Variants of a nanobody against bacterial phosphoribosylglycinamide formyltransferase

The starting design is a 117-residue nanobody that sits against a largely helical surface of its target, a bacterial phosphoribosylglycinamide formyltransferase. All structures and outcomes here are computed predictions, with no experimental check.

Target sequence: MSIRTDIKTILAENDMSITNLAKLMTEASGKYYSQSNISQKLMRGTLKFEEAKLIGTLLGYELKYIRTKSYLN

Starting design: EVQLVESGGGLVQPGGSLTLSCAASGFTFSDYVMAWYRQAPGKKRELVAFISIPGDAVYMDSVKGRFTISRDNAKNSVYLQMNSLRAEDTAVYYCAAFDRSTDSFSWGQGTLVTVSS

Here is the predicted structure of the unmutated complex.
């Protein structure tokens, strides 16, 4: 599952347009985002981890590393 | 310590109006982005409206034109004016403060809004 597919899924679950997402990300971070910026990042696979984390937080999701099983013991 | 206390929820008929308030303490209110979220029974918490530090608002399409978010930095408060209420607006409404340094929200306990005839 790609970050593009995951982001598109949570946008659809929340009826969130990329245009509105860009406005939210801009207001939350203080860094400018546009619909075209976000669309290009999703298409090119250049969305930063911190950007994906912010998107999740704004939509009520949390990104986590889930430890599967310790192999160090 | 961040504290957010919502008030103003209640039972209202379709087409009615209600004003929610959120009193904030334990942080420098004017440095925080504020938001209202809601959670309907059996659904996930969803964004309703967002107000930036300078006071620019972003609304979800489902509430645009009906709801107005505002803030009063002198009173450490954020408000949600809800007009033309519909049954689908029934939810617990949460005040949230966004910390840009951690990219995380602090949440209030919620206030229930029921829209029913």
């Amino acid at each position: 599952m790609s970050i593009r597919t995951d982001i598109k899924t949570i946008l659809a679950e929340n009826d969130m347009s990329i245009t509105n997402l860009a406005k939210l990300m801009t207001e939350a971070s203080g860094k400018y985002y546009s619909q075209s910026n976000i669309s290009q990042k999703l298409m090119r696979g250049t969305l930063k981890f911190e950007e994906a984390k912010l998107i999740g937080t704004l939509l009520g999701y949390e990104l986590k590393y889930i430890r599967t099983k310790s192999y160090l013991n | 310590e961040v504290q957010l206390v919502e008030s103003g929820g209640g039972l209202v008929q379709p087409g009615g109006s209600l004003t929610l308030s959120c009193a904030a303490s334990g942080f420098t209110f004017s440095d925080y982005v504020m938001a209202w979220y809601r959670q309907a029974p059996g659904k996930k918490r969803e964004l309703v409206a967002f107000i930036s530090i300078p006071g620019d608002a972003v609304y979800m399409d489902s509430v645009k034109g009906r709801f107005t978010i505002s803030r009063d930095n002198a009173k450490n408060s954020v408000y949600l004016q809800m007009n033309s209420l519909r049954a689908e607006d029934t939810a617990v409404y949460y005040c949230a403060a966004f910390d840009r340094s951690t990219d995380s929200f602090s949440w209030g306990q919620g206030t229930l809004v029921t829209v029913s005839s």

Numbering is sequential along each chain and follows no antibody scheme. In the binder's CDR2 loop, F50 lies against target L24, E27, A28 and L58, and V58 meets target K23 and L24. Binder S52 hydrogen-bonds to target E27, with binder D56 nearby. In CDR3, F98 rests on target A28 and L54, F105 covers target T57 and L58, R100 bonds to the target backbone, and D103 lies near target E50. Framework residues Y37, L47 and M60 also touch the target.

Each mutant is made from, and compared with, the best design so far, called the incumbent.

True or false: D103I strengthens predicted binding to the target.

Result: True, predicted binding improves. D103 holds a negative charge near target E50, which is also negative. Isoleucine instead nestles against target E50, K53 and L54, and backbone hydrogen bonds form from I103 to target T57 and from binder T102 to target K53. Trading repulsion for nonpolar contact probably explains the gain. This mutant becomes the incumbent.

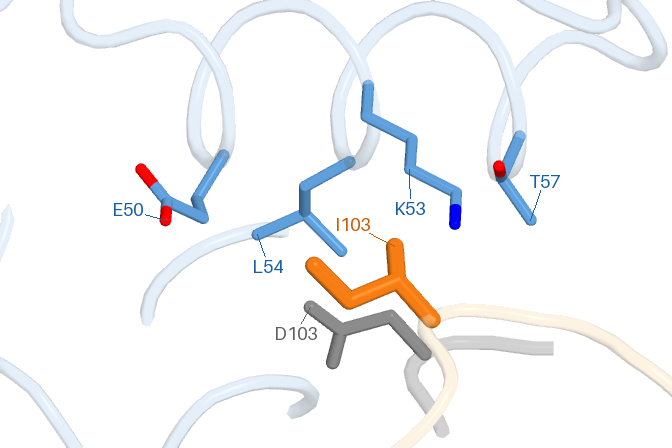
D103I beside target E50, K53, L54 and T57, with the old side chain gray, the new one orange and target residues blue. Throughout, dashed lines are the polar contacts of just the one model drawn; some don't hold up in repeat predictions, and the text doesn't count them.

Is the mutant with R100K and F105L a poorer predicted binder than the incumbent?

Result: No, it is about equivalent, and the incumbent stays. Lysine loses the arginine's hydrogen bonds to the backbone of target E27 and A28, suggesting that they add little. Leucine keeps the contact with target T57, which binder F98 now also reaches.

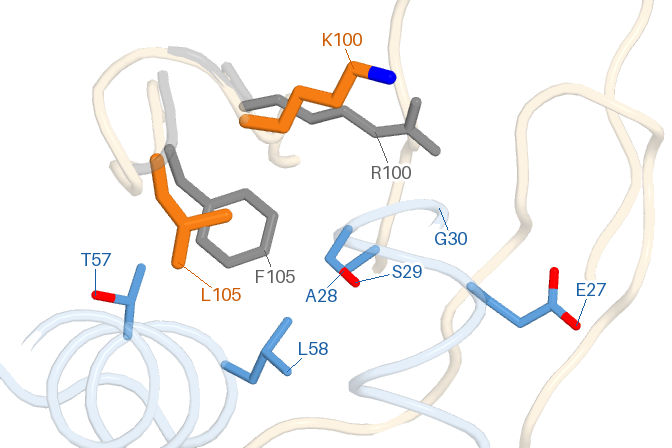
R100K and F105L with target E27 to G30, T57 and L58.

Do V33P and F105Y make the nanobody bind better in the model?

Result: Yes, predicted binding goes up, and both replacements are carried forward. Proline, like valine, only grazes target E27 and A28, while tyrosine rests on target T57 as phenylalanine does. Binder R100 loses its bond to target E27 and its packing against target A28. These contacts do not explain the gain, and neither replacement can be credited alone.

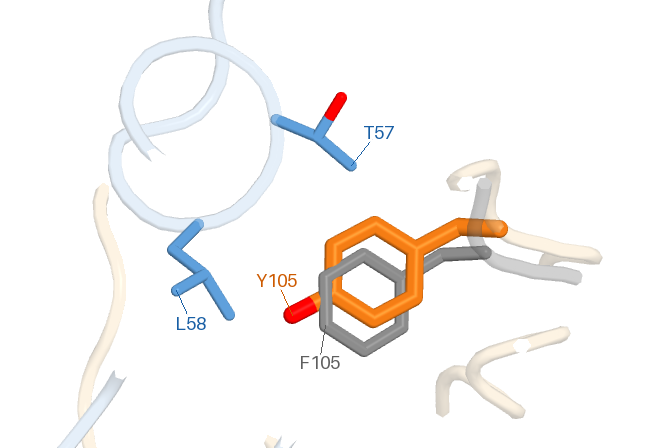
F105Y beside target T57 and L58.

Up, down or flat: where does predicted binding go after F50D and V58I?

Result: Far down, and the mutant is dropped. The model finds no reliable placement for it, so its contacts cannot be read. In the incumbent, F50 covers target L24, E27, A28 and L58, and V58 meets target K23, L24 and E27. Aspartate plausibly suits neither the nonpolar patch nor the glutamate, though V58I may contribute.

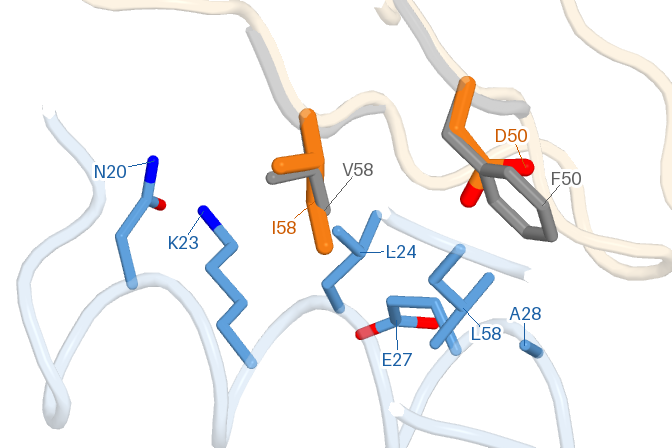
F50D and V58I laid onto the incumbent's pose, near target K23, L24, E27, A28 and L58.

Could D56N with Y105F weaken the interaction?

Result: Unlikely; the pair is predicted to strengthen it. Asparagine removes a negative charge beside target E27, then packs against that residue and hydrogen-bonds to it. The restored phenylalanine touches target L58 as well as T57. Relief of repulsion is a reasonable explanation, but the two effects are not separated. The new incumbent carries P33, N56 and I103.

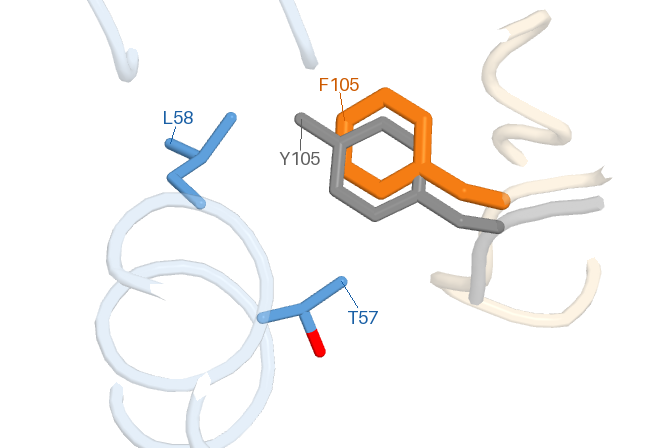
Y105F beside target T57 and L58.

What consequence does I103R have for binding?

Result: Predicted binding becomes weaker, so I103 stays. Arginine bonds to the backbone of target E50 and still touches target L54, but gives up packing against target E50 and K53. The backbone bonds to target T57 and K53 also disappear. A long, charged side chain seems to fit poorly here, even with an opposite charge nearby.

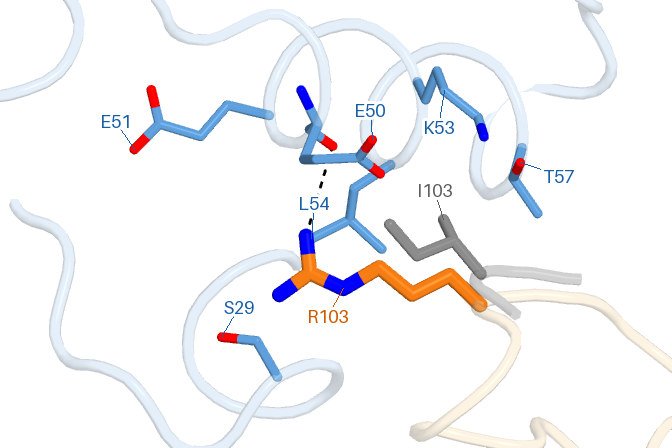
I103R among target S29, E50, E51, K53, L54 and T57.

True or false: F50E strengthens predicted binding.

Result: False; predicted binding gets far weaker, and F50 is kept. No dependable bound arrangement emerges. This single replacement shows how much the position matters, probably because it removes a ring from target L24, A28 and L58 while bringing a negative charge toward target E27.

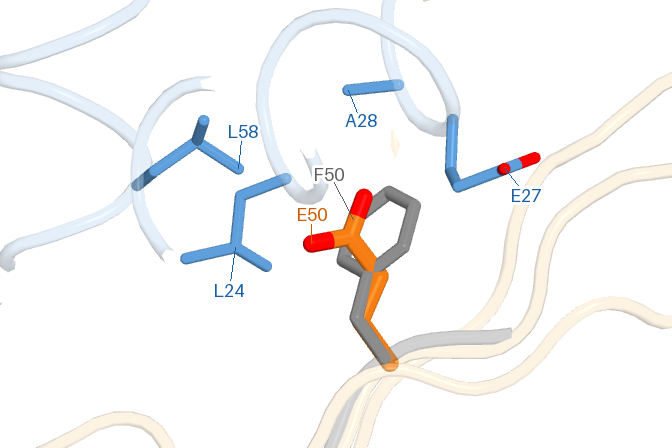
F50E laid onto the incumbent's pose, with target L24, E27, A28 and L58.

Is the mutant with F50Y and F105L a poorer predicted binder than the incumbent?

Result: Yes, far poorer, and it is set aside. Tyrosine touches the same residues as F50. L105 loses target L58, which binder Y37 and F98 pick up, and binder V58 loses target E27. These shifts hardly explain so large a drop. Since F105L is tolerated alongside R100K, suspicion falls on burying tyrosine's hydroxyl, although that replacement is not tested alone.

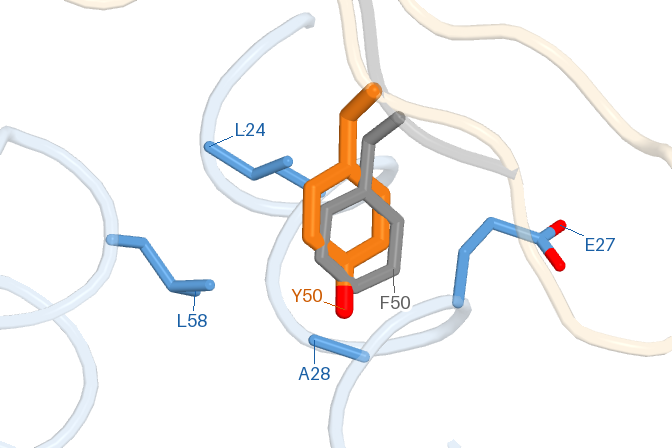
F50Y against target L24, E27, A28 and L58.

Do R100Q and T102N make the nanobody bind better?

Result: No, predicted binding stays about the same, and neither is kept. Glutamine retains the bond to the backbone of target A28 but loses target E27 and S29. N102 preserves the bond to target K53, as might be expected of one made through the backbone.

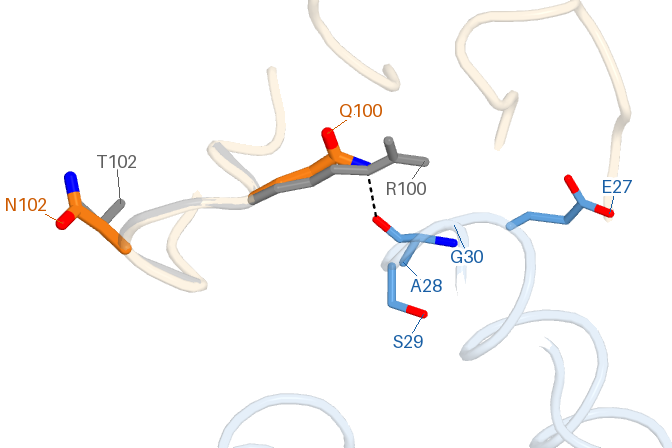
R100Q and T102N with target E27 to G30.

Up, down or flat: where does predicted binding go after I103V?

Result: Flat, so the incumbent stands. The shorter valine no longer reaches target E50, but keeps the packing against target K53 and L54 and the backbone bond to target T57. That appears to be enough.

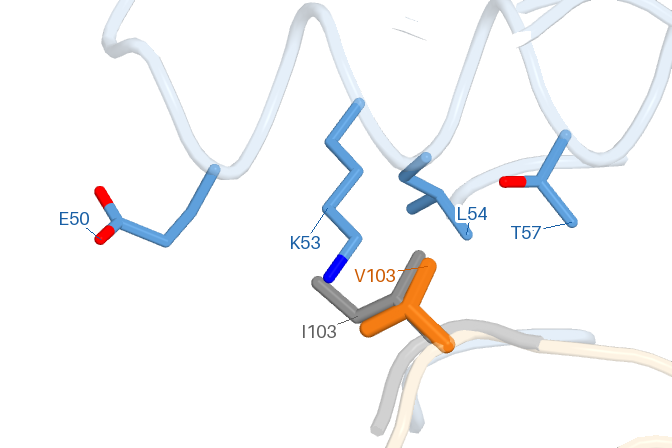
I103V beside target E50, K53, L54 and T57.

Could F98I weaken the interaction?

Result: Yes, it is predicted to weaken it greatly, and F98 stays. The ring rests on target A28 and L54, whereas isoleucine only brushes target L54 and T57. Binder R100 loses its bond to target A28, and binder F105 loses target L58. A new salt bridge from binder K44 to target E13 does not compensate. Isoleucine, branched close to the backbone, may have an unsuitable shape for this space.

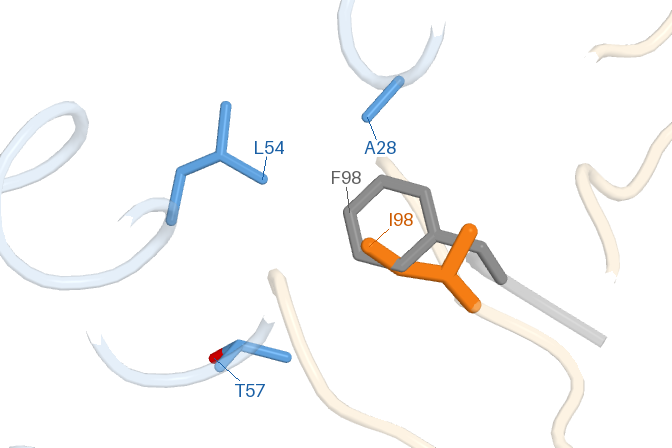
F98I near target A28, L54 and T57.

What consequence does R100G have for binding?

Result: Essentially none is predicted, and the incumbent remains. Glycine gives up the bonds to target E27 and A28 and the contact with target S29. Such bonds may earn little because water can satisfy the same groups.

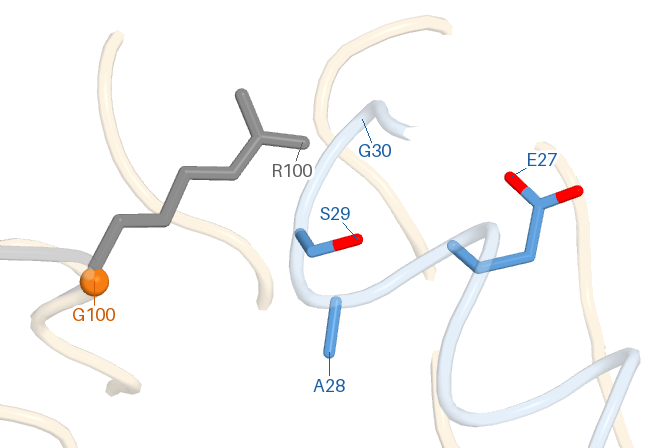
R100G near target E27 to G30.

True or false: R100M with I103K strengthens predicted binding.

Result: False; predicted binding gets weaker, and both are discarded. Methionine keeps only the contact with target S29. Lysine skims target E50 and T57, without isoleucine's packing or backbone bond. Since position 100 tolerates even glycine, and I103R alone is harmful, lysine is the likelier cause.

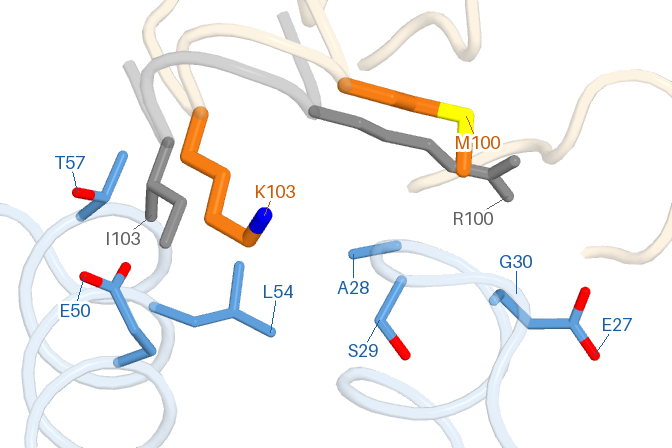
R100M and I103K with target E27 to G30, E50, L54 and T57.

Is the mutant with F98L and F105Q a poorer predicted binder than the incumbent?

Result: No, it is roughly equivalent, and the incumbent holds. L98 keeps target A28 but loses target L54, while Q105 keeps target T57 but loses target L58. Binder Y37 gains contacts with target T57 and L58, perhaps compensating. Leucine branches farther out than isoleucine and may therefore mimic phenylalanine better.

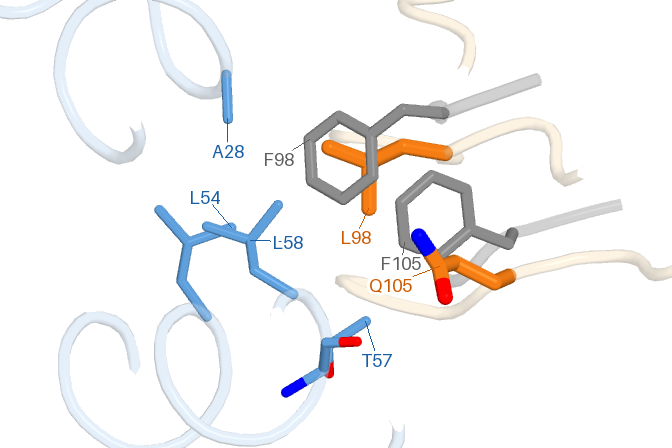
F98L and F105Q with target A28, L54, T57 and L58.

Do V58H and R100S make the nanobody bind better?

Result: No, it is predicted to bind worse, so neither is adopted. Histidine keeps target L24 but exchanges target K23 and E27 for target N20. Serine makes no lasting contact. Given the tolerance at position 100, the larger, more polar histidine is the probable cause.

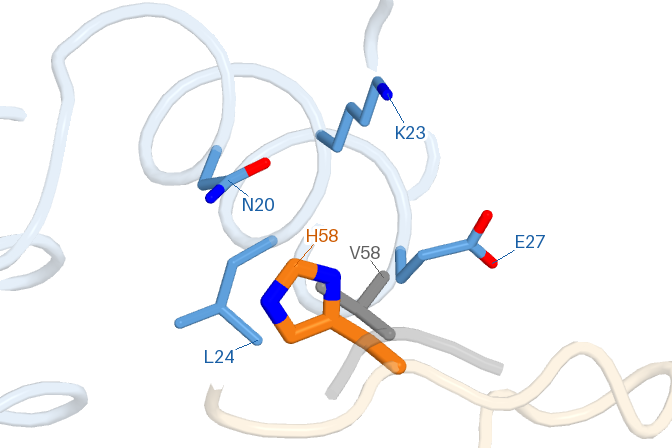
V58H beside target N20, K23, L24 and E27.

Up, down or flat: where does predicted binding go after Y59Q and I103Y?

Result: Down, and the incumbent is retained. Q59 loses the backbone bond to target N20, which bonds to binder D61 instead, and binder V58 slips off target K23 and E27. Y103 keeps isoleucine's contacts. The visible losses lie in CDR2, but tyrosine's bulk could also matter.

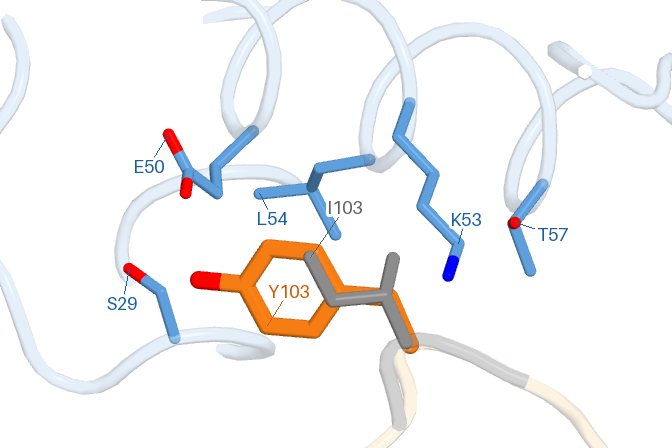
I103Y among target S29, E50, K53, L54 and T57.

Could P33Q with S52G weaken the interaction?

Result: Yes, the model expects it to, and the pair is dropped. Unlike proline, glutamine bonds to the backbone of target E27 and A28. However, glycine loses serine's bond and packing with target E27, and binder V58 loses that residue too. These losses, or greater loop flexibility, may outweigh the new bonds.

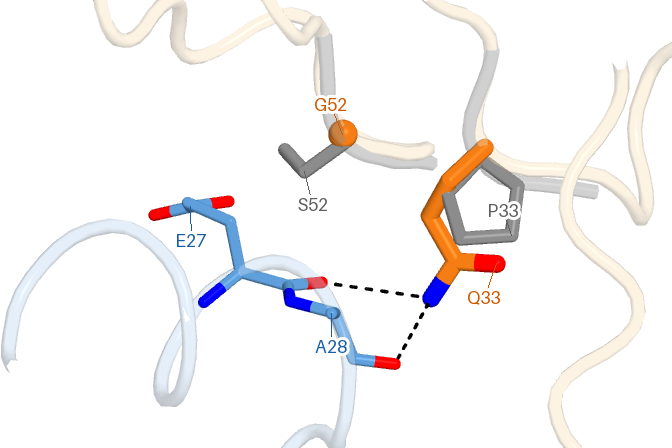
P33Q and S52G beside target E27 and A28.

What consequence do N56V and I103T have for binding?

Result: Predicted binding is about unchanged, and neither is carried forward. Valine touches target E27 without asparagine's hydrogen bond, hinting that avoiding negative charge matters more than the bond. Threonine loses target E50 but keeps the contacts with target K53, L54 and T57.

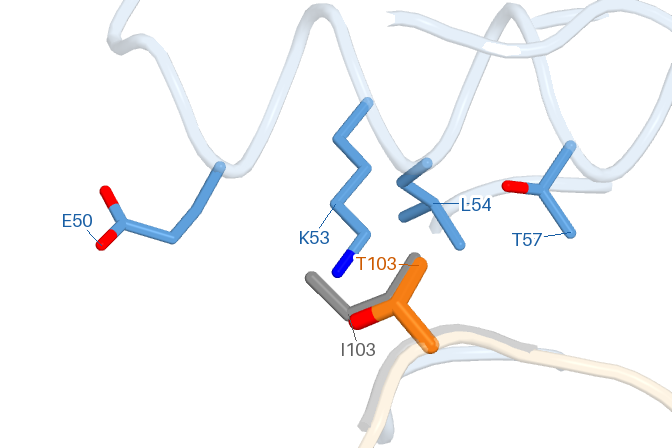
I103T beside target E50, K53, L54 and T57.

The best design overall carries V33P, D56N and D103I. It is predicted to bind far better than the start, and its interface is modelled with confidence.

Final design: EVQLVESGGGLVQPGGSLTLSCAASGFTFSDYPMAWYRQAPGKKRELVAFISIPGNAVYMDSVKGRFTISRDNAKNSVYLQMNSLRAEDTAVYYCAAFDRSTISFSWGQGTLVTVSS

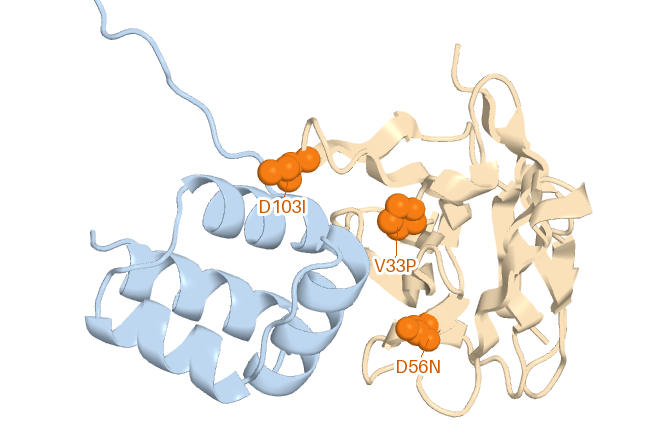
The final complex, with the target pale blue, the binder pale orange and side chains that differ from the start as orange spheres.

Against this target, the predictions favor well-shaped nonpolar side chains over target L24, A28, L54 and L58. Binder position 50 does best with phenylalanine, and every mutant that alters it fares far worse. Position 98 favors phenylalanine, with leucine tolerated in one pairing. Position 103 suits a compact, uncharged residue such as isoleucine or valine, and apparently threonine.

Around target E27, the predictions favor a neutral residue at binder position 56 and keeping binder P33, S52, V58 and Y59, although this evidence comes from paired replacements. Binder positions 100 and 105 appear more forgiving. The choices to avoid are an acid, and probably tyrosine, at 50, isoleucine at 98, and a charge of either sign at 103.